Scientist: The target is a bacterial uracil-DNA glycosylase-like domain-containing protein: MDKQFVSNNTIVTKMLKDPAIMAVAGNVGLVPSEGRIGAKVMFVGESPTKLNTELGRPFMGMGGSILNSILADSGLKRDDVYITNVVRWLVSEDPKDFKTAAEVCRKYLLEEIKMVRPRIIIALGKKPFEALTQKPINLRQDHGKVVTVEGYPVLATYHPNGLRYVRGGRRVVVGDILNSYQPS

The starting nanobody, numbered sequentially along its chain, is: QVQLQESGGGLVQPGGSLTLSCAASGYTDDTFAIGWFRQAPGKENEGVAAIDWSDGSTTYADSVKGRFTISRDNAKDTVYLRMNSLKPEDTAIYYCASIRINYRTYTRRLYWGQGTQVTVSS

Backbone model:
């Protein structure tokens, strides 16, 4: 019997109707979140890949495989966590495009956080951390840092796709998670 | 295919009012909404307001809420944007667009009009 993932389309359904999102995203498909309301740990990436868009799921392919390894090594199951992105569509390589998209998406990300009520939010990378907290960060110095947003702790760590340039690899991310959250 | 023609743009003083019209023809069964969008010189395209084609519900950008009203003439396929308390920063080319939503793929298709210029200056 195949396990089915739990898609959460509540936020993207609202975004589809928002003219501010329409103006920035245009015709690009939105990618829903994955996980249940009440999950204790929420992971926030930056934006979907082309494959994520084709599959309608966040963190698939190589980045997803690395995230799944991080979850296993942290004592977490993908079925028990909530996974989302700051931006719900594939953005261009132009850095201004991510900044513009993150600005119109932030209210929806905050709404999603309040809907899920996680005990901790794991910001996977500089872009998600800065978009969510509106504070700059240098991950080489400050990975593992926790900042409160709207009463929710936000942990800064590396994005799975960038780990090939990080000494220690995914173990750095696992360490950051376990120092800040102990599964019960 | 849907065809859209905007009208009603012009020059107006700050604090003034203006009403834009979007005459639309060729609607399909999958038209979700008609929306107004604007682009000021040197700025990104901005969504202003939308009206749901089936139930008439409206959505507004925060920047225009309380000042702009989108409405639909039920007897004509015309959508209006009434703009009150206009400010210089409302200066832009205003476009209407037909919006189609595919809820299975979470995609939209926007079909744009030609645009109408609104200039707010003292």
């Amino acid at each position: 019997m195949d396990k089915q993932f739990v898609s959460n389309n509540t936020i993207v359904t609202k975004m589809l109707k928002d003219p501010a999102i329409m103006a920035v995203a245009g015709n690009v498909g939105l990618v829903p979140s994955e996980g249940r309301i009440g999950a204790k740990v929420m992971f926030v990436g930056e934006s979907p890949t082309k494959l994520n868009t084709e599959l309608g799921r966040p963190f698939m392919g190589m980045g997803g495989s690395i995230l799944n390894s991080i979850l296993a090594d942290s004592g977490l199951k993908r079925d028990d966590v909530y996974i989302t992105n700051v931006v719900r569509w594939l953005v261009s390589e132009d850095p201004k495009d991510f900044k513009t998209a993150a600005e119109v998406c932030r209210k929806y990300l905050l709404e999603e956080i309040k809907m899920v009520r996680p005990r901790i939010i794991i910001a996977l990378g500089k872009k998600p951390f800065e978009a969510l907290t509106q504070k700059p960060i240098n991950l080489r110095q400050d990975h593992g840092k926790v900042v409160t947003v709207e009463g929710y702790p936000v942990l800064a760590t590396y994005h799975p796709n960038g780990l090939r340039y990080v000494r220690g690899g995914r173990r750095v991310v696992v360490g950051d998670i376990l120092n800040s959250y102990q599964p019960s | 295919q849907v065809q859209l023609q905007e009208s009603g743009g012009g020059l107006v003083q700050p604090g003034g009012s203006l009403t834009l019209s979007c005459a639309a023809s060729g609607y399909t069964d999958d038209t979700f909404a008609i929306g107004w969008f604007r682009q000021a010189p040197g700025k990104e395209n901005e969504g202003v307001a939308a009206i749901d084609w089936s139930d008439g519900s409206t959505t507004y950008a925060d920047s225009v809420k309380g000042r702009f009203t989108i409405s639909r003439d039920n007897a004509k396929d015309t959508v209006y944007l009434r703009m009150n308390s206009l400010k210089p920063e409302d200066t832009a080319i205003y476009y209407c667009a037909s919006i189609r939503i595919n809820y299975r793929t979470y995609t939209r298709r926007l079909y744009w009009g030609q645009g109408t210029q609104v200039t707010v200056s003292s």

Colleague: All structures and binding changes here are computed predictions, not measurements.

Scientist: What happens if we change the binder's tyrosine 106 to tryptophan, in CDR3?

Colleague: Tyr106 lies against the target's Asn9, Val12, Leu16, Leu30 and Pro32, hydrogen bonds to Asn9, and pairs backbones with Leu30. The mutant is a poorer predicted binder. It has no reliable placement on the target, so I can only infer that the larger ring fits badly.

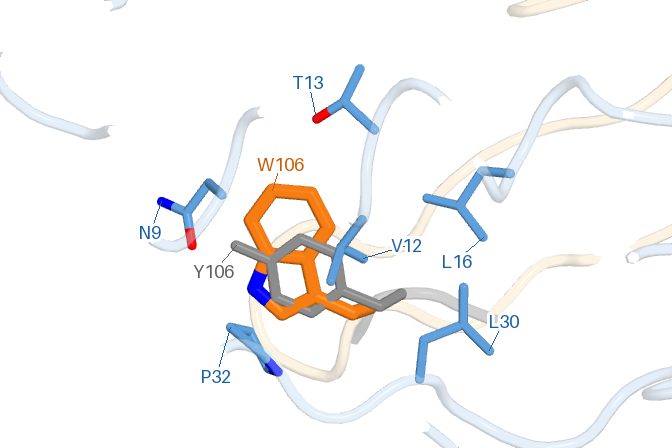
Tyrosine 106 to tryptophan near the target's Asn9, Leu30 and Pro32, with the old side chain gray, the new one orange and target residues blue. In every panel, a dashed line is a polar contact in that particular model; the text counts only contacts that most of the models share.

Scientist: How about leucine 110 to methionine, also in CDR3?

Colleague: Leu110 makes a backbone hydrogen bond to the target's Asn27. This mutant outperforms the start in silico and becomes the baseline. Met110 keeps that bond and rests on the target's Met22 and Gly26, perhaps because an unbranched, flexible side chain settles more easily there.

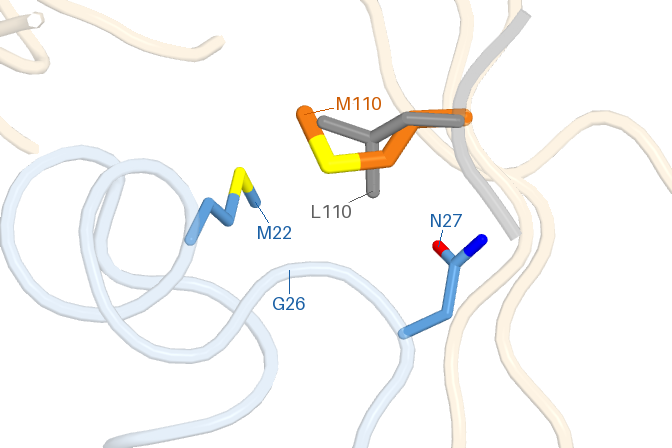
Leucine 110 to methionine beside the target's Met22, Gly26 and Asn27.

Scientist: Suppose we combine threonine 105 to leucine with methionine 110 to leucine.

Colleague: In CDR3, Thr105 only grazes the target's Gly29 and Leu30, while Met110 has the contacts just described. The pair is expected to be a weaker binder, so the baseline stays. Leu105 brushes Leu30, Leu110 keeps methionine's contacts, and the binder's Arg108 and Arg109 gain some with the target's loop. The contacts don't explain the decline.

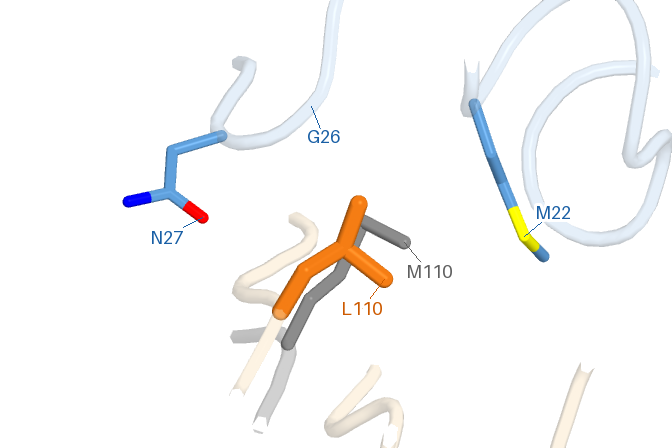
Methionine 110 to leucine beside the target's Met22, Gly26 and Asn27.

Scientist: And phenylalanine 32 to valine with arginine 109 to glycine?

Colleague: Phe32 in CDR1 leans on the target's Lys17, and Arg109 in CDR3 skims its Asn27. The mutant underperforms in silico and is set aside. Val32 still reaches Lys17, but Gly109 makes no lasting contact. The binder's Tyr103 leaves the target's Thr13 and Leu16, and Met110 loses its backbone bond. Glycine may loosen CDR3, though either change could be responsible.

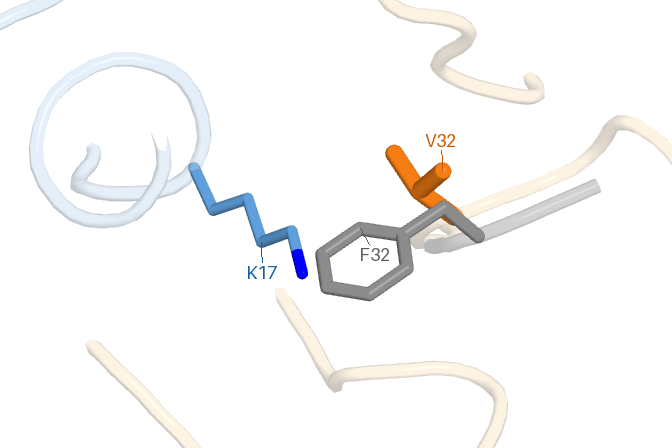
Phenylalanine 32 to valine near the target's Lys17, with the old binder laid onto the new pose.

Scientist: What does isoleucine 101 to proline do?

Colleague: Ile101 in CDR3 sits against the target's Leu16. The result is a far poorer predicted binder, and we keep the baseline. Pro101 still meets Leu16, but the backbone bond between the binder's Met110 and the target's Asn27 disappears. Proline restricts the backbone and lacks an amide hydrogen, so it may distort the loop.

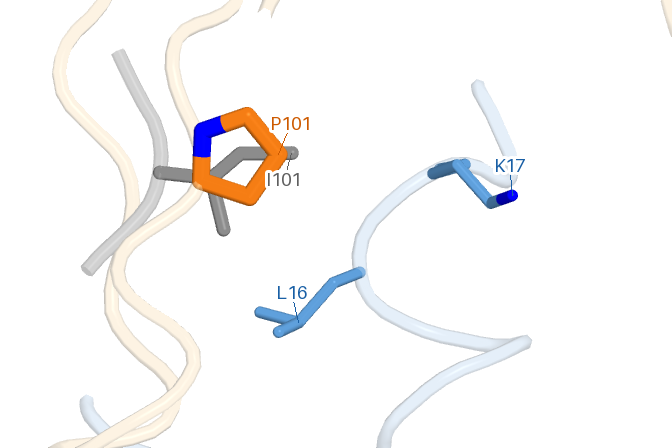
Isoleucine 101 to proline near the target's Leu16 and Lys17.

Scientist: What about threonine 31 to asparagine together with arginine 108 to leucine?

Colleague: Thr31 in CDR1 has no regular contact. Arg108 in CDR3 lies across the target's Leu16 and Met22 and hydrogen bonds to the backbones of Leu16 and Gly26. This mutant is expected to be a stronger binder, and both changes enter the baseline. Asn31 stays clear of the target, while Leu108 keeps the packing and pairs backbones with the target's Val28. The binder's Ala50 gains contact with Met22 and its Asp55 forms a salt bridge with Lys17, though Phe32 leaves that lysine. Leucine plausibly suits this greasy patch better than a charged residue, but its contribution isn't isolated.

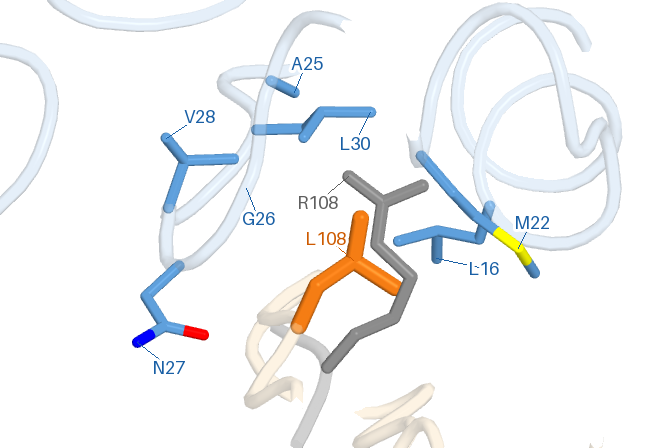
Arginine 108 to leucine among the target's Leu16, Met22, Gly26 and Val28.

Scientist: Then what of leucine 108 to serine?

Colleague: Leu108 covers the target's Leu16 and Met22 and bonds to the Val28 backbone. With serine, the design underperforms in silico, so leucine stays. Ser108 only brushes these residues, and although the binder's Asp52 now meets Lys17, Ala50 leaves Met22 and Tyr103 leaves Leu16. A small polar side chain probably leaves the hydrophobic patch unfilled.

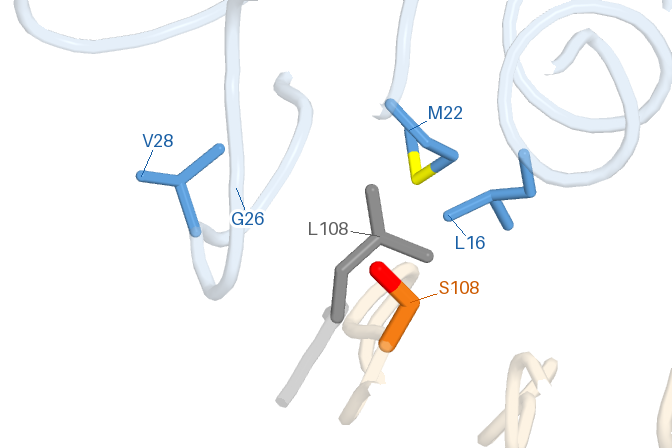
Leucine 108 to serine near the target's Leu16, Met22 and Val28.

Scientist: How does tyrosine 106 to arginine fare?

Colleague: Tyr106 still spans the target's Asn9, Val12, Leu16, Leu30 and Pro32. Arginine gives a poorer predicted binder and isn't kept. It holds Val12, Leu30 and Pro32 and adds a hydrogen bond to the Leu30 backbone, but loses Asn9 and Leu16. The binder's Thr107 and Met110 also shed packing. A slender, charged chain seems a poor substitute for the flat ring.

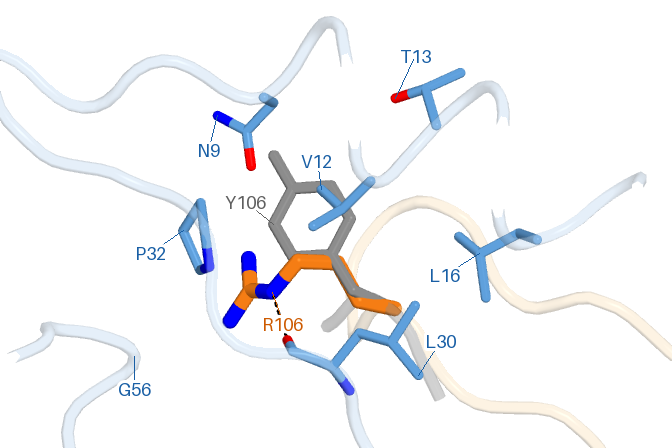
Tyrosine 106 to arginine among the target's Asn9, Val12, Leu16, Leu30 and Pro32.

Scientist: In CDR2, what about aspartate 52 to phenylalanine?

Colleague: Asp52 makes only glancing contact with the target's Lys17. The mutant is a better predicted binder and takes over as the baseline. Phe52 lies against Lys17 and Met22, although the binder's Ala50 loses its packing and Asp55 its salt bridge. Lysine has a long hydrocarbon stem, and covering that and the methionine may outweigh those losses.

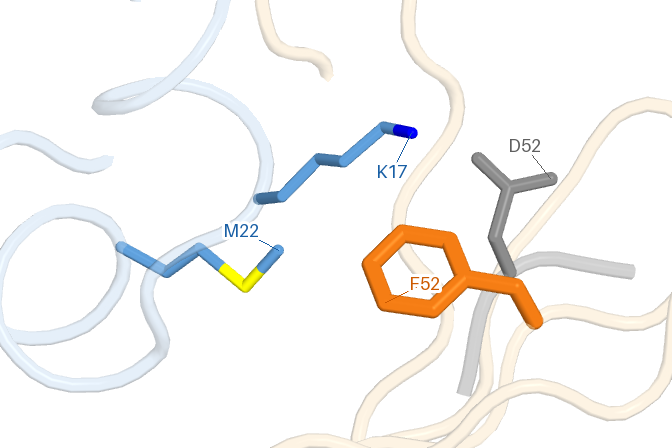
Aspartate 52 to phenylalanine beside the target's Lys17 and Met22.

Scientist: Take leucine 108 to lysine with methionine 110 to tyrosine.

Colleague: Both current residues touch the target's Met22, with backbone bonds from Leu108 to Val28 and Met110 to Asn27. The mutant is expected to be a much weaker binder, leaving the baseline as it is. Both new residues still pack and hydrogen bond to the target's Gly26 backbone, and the binder's Asp62 gains a salt bridge with the target's Lys107. However, the earlier backbone bonds are gone. Charge at 108 or bulk at 110 may push the loops out of alignment.

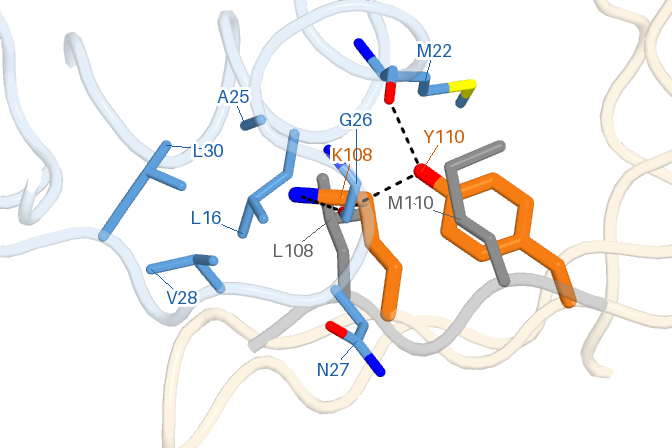
Leucine 108 to lysine and methionine 110 to tyrosine near the target's Met22, Gly26, Asn27 and Val28.

Scientist: And phenylalanine 52 to glutamate?

Colleague: Phe52 rests on the target's Lys17 and Met22. Glutamate underperforms in silico, so phenylalanine remains. Glu52 finds no steady partner despite the nearby lysine, and the binder's Thr59 loses its hydrogen bond to the Lys17 backbone. As with aspartate, this suggests that nonpolar surface matters more here than opposite charge.

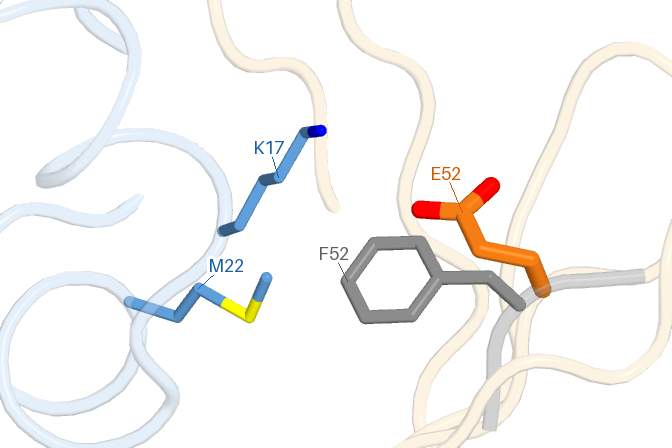
Phenylalanine 52 to glutamate near the target's Lys17 and Met22.

Scientist: What comes of alanine 50 to valine plus threonine 59 to proline, both in CDR2?

Colleague: Ala50 just reaches the target's Pro19, and Thr59 hydrogen bonds to its Lys17 backbone. Together the changes outperform the baseline in silico, and both are carried forward. Val50 contacts Pro19 and Met22, and Pro59 also meets Pro19. The binder's Asn45 gains a bond to the target's Ala23 backbone and the Asp55 salt bridge returns, while CDR3 gives up some packing on Leu16 and Gly29. Snugger nonpolar cover around Pro19 may be the reason, though neither change can be credited alone.

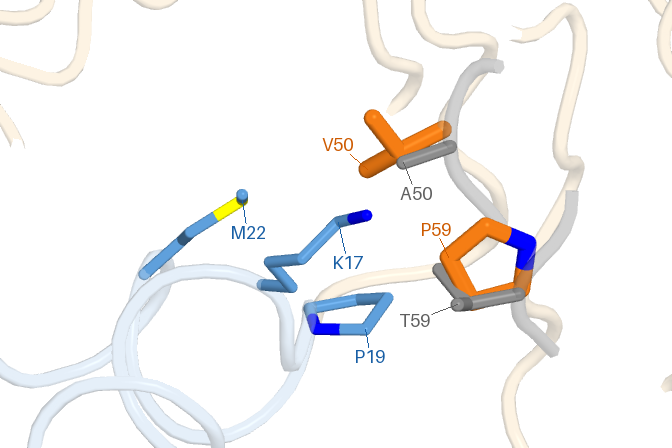
Alanine 50 to valine and threonine 59 to proline near the target's Lys17, Pro19 and Met22.

Scientist: How about isoleucine 101 to tryptophan with arginine 109 to aspartate?

Colleague: Ile101 contacts the target's Leu16, while Arg109 now lies on its Asn27 and hydrogen bonds to its Val28 backbone. This is a much poorer predicted binder, and neither change is kept. Trp101 merely grazes Lys17, and Asp109 hardly reaches Asn27. The binder's Tyr103 and Leu108 regain Leu16, but Val50 leaves Met22 and the Asp55 salt bridge breaks. Tryptophan may be too bulky, aspartate too short and acidic, or both.

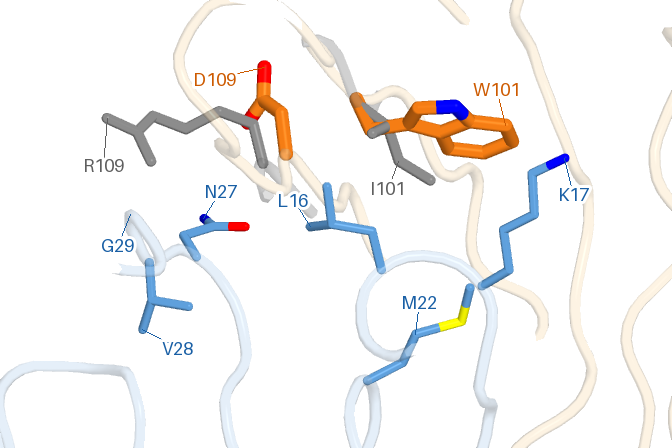
Isoleucine 101 to tryptophan and arginine 109 to aspartate near the target's Leu16, Lys17, Asn27 and Val28.

Scientist: What if we pair valine 50 to phenylalanine with isoleucine 99 to leucine?

Colleague: Val50 touches the target's Pro19 and Met22, and Ile99 in CDR3 also meets Met22. The mutant underperforms badly in silico, so the baseline holds. Both replacements reach Met22, but Phe50 misses Pro19. The binder's Asn45 loses its bond, Ile101 leaves Leu16, and Tyr103 shifts from Thr13 to Leu16. Crowding around Met22 is plausible, though the two effects can't be separated.

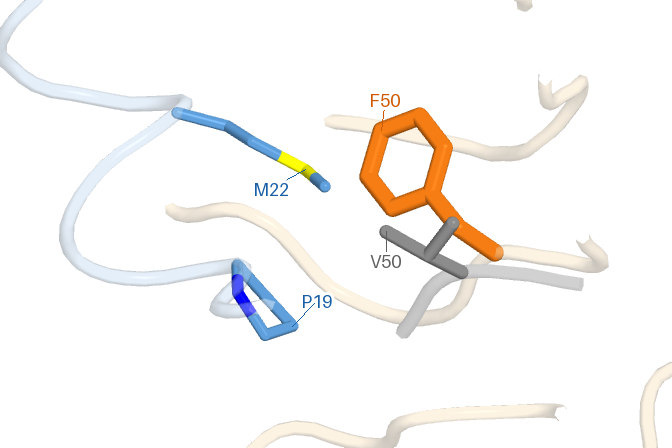
Valine 50 to phenylalanine beside the target's Pro19 and Met22.

Scientist: And tyrosine 106 to aspartate with leucine 108 to lysine?

Colleague: Tyr106 fills its site between the target's Asn9 and Pro32, and Leu108 touches its Met22 and pairs backbones with Val28. We would expect a far weaker binder, and the pair is dropped. No dependable pose emerges, so there are no new contacts to read. Putting charges against two largely nonpolar patches is the likely cost.

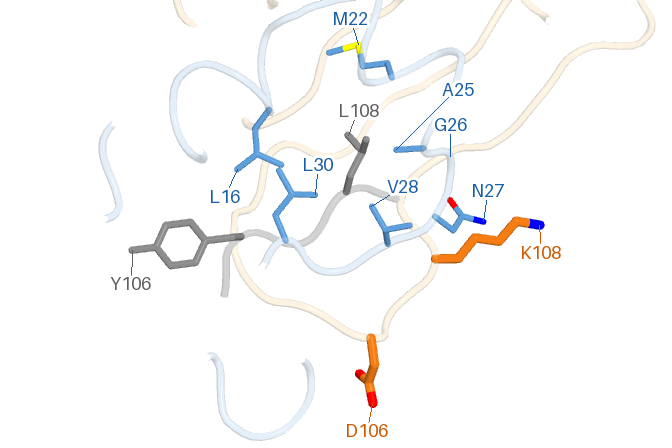
Tyrosine 106 to aspartate and leucine 108 to lysine near the target's Leu16, Met22 and Leu30, with the mutant laid onto the earlier design's pose.

Scientist: What about tyrosine 106 to phenylalanine?

Colleague: Besides its ring contacts, Tyr106 hydrogen bonds to the target's Asn9. The mutant performs about the same in silico, and the baseline keeps tyrosine. Phe106 preserves all the packing and the backbone pairing with Leu30, losing only the Asn9 bond. That suggests the ring matters more than its hydroxyl.

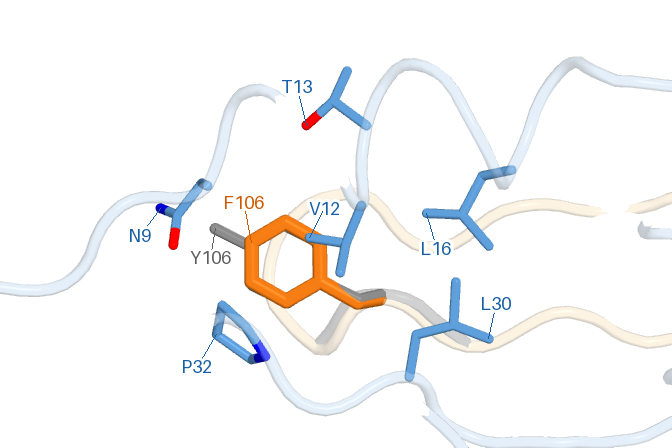
Tyrosine 106 to phenylalanine among the target's Asn9, Val12, Leu16, Leu30 and Pro32.

Scientist: Which design comes out best overall?

Colleague: The one carrying Asn31, Val50, Phe52, Pro59, Leu108 and Met110. It is a far better predicted binder than the start, with a confidently modelled interface: QVQLQESGGGLVQPGGSLTLSCAASGYTDDNFAIGWFRQAPGKENEGVAVIFWSDGSTPYADSVKGRFTISRDNAKDTVYLRMNSLKPEDTAIYYCASIRINYRTYTLRMYWGQGTQVTVSS

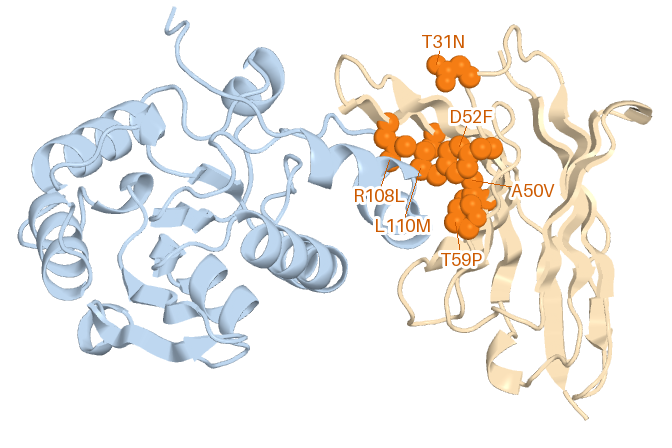
The final complex, with the target pale blue, the binder pale orange and side chains that differ from the start as orange spheres.

Scientist: So what does this target want from a binder?

Colleague: The predictions favor nonpolar cover over the target's Leu16, Pro19 and Met22, with CDR3 backbone bonds to its Asn27, Val28 and Leu30. In the binder, they favor tyrosine or phenylalanine at 106, leucine at 108, methionine at 110, and phenylalanine at 52 against the target's Lys17. Val50 and Pro59 do well as a pair. The binder's Phe37, Ile99, Ile101 and Tyr103 add packing, while Asp55 and Arg109 supply polar contacts.

The predictions disfavor tryptophan or arginine at 106, serine at 108, acidic residues at 52, and proline at 101. Lysine at 108 and large rings at 50, 101 or 110 also look risky, though those appear only alongside other changes.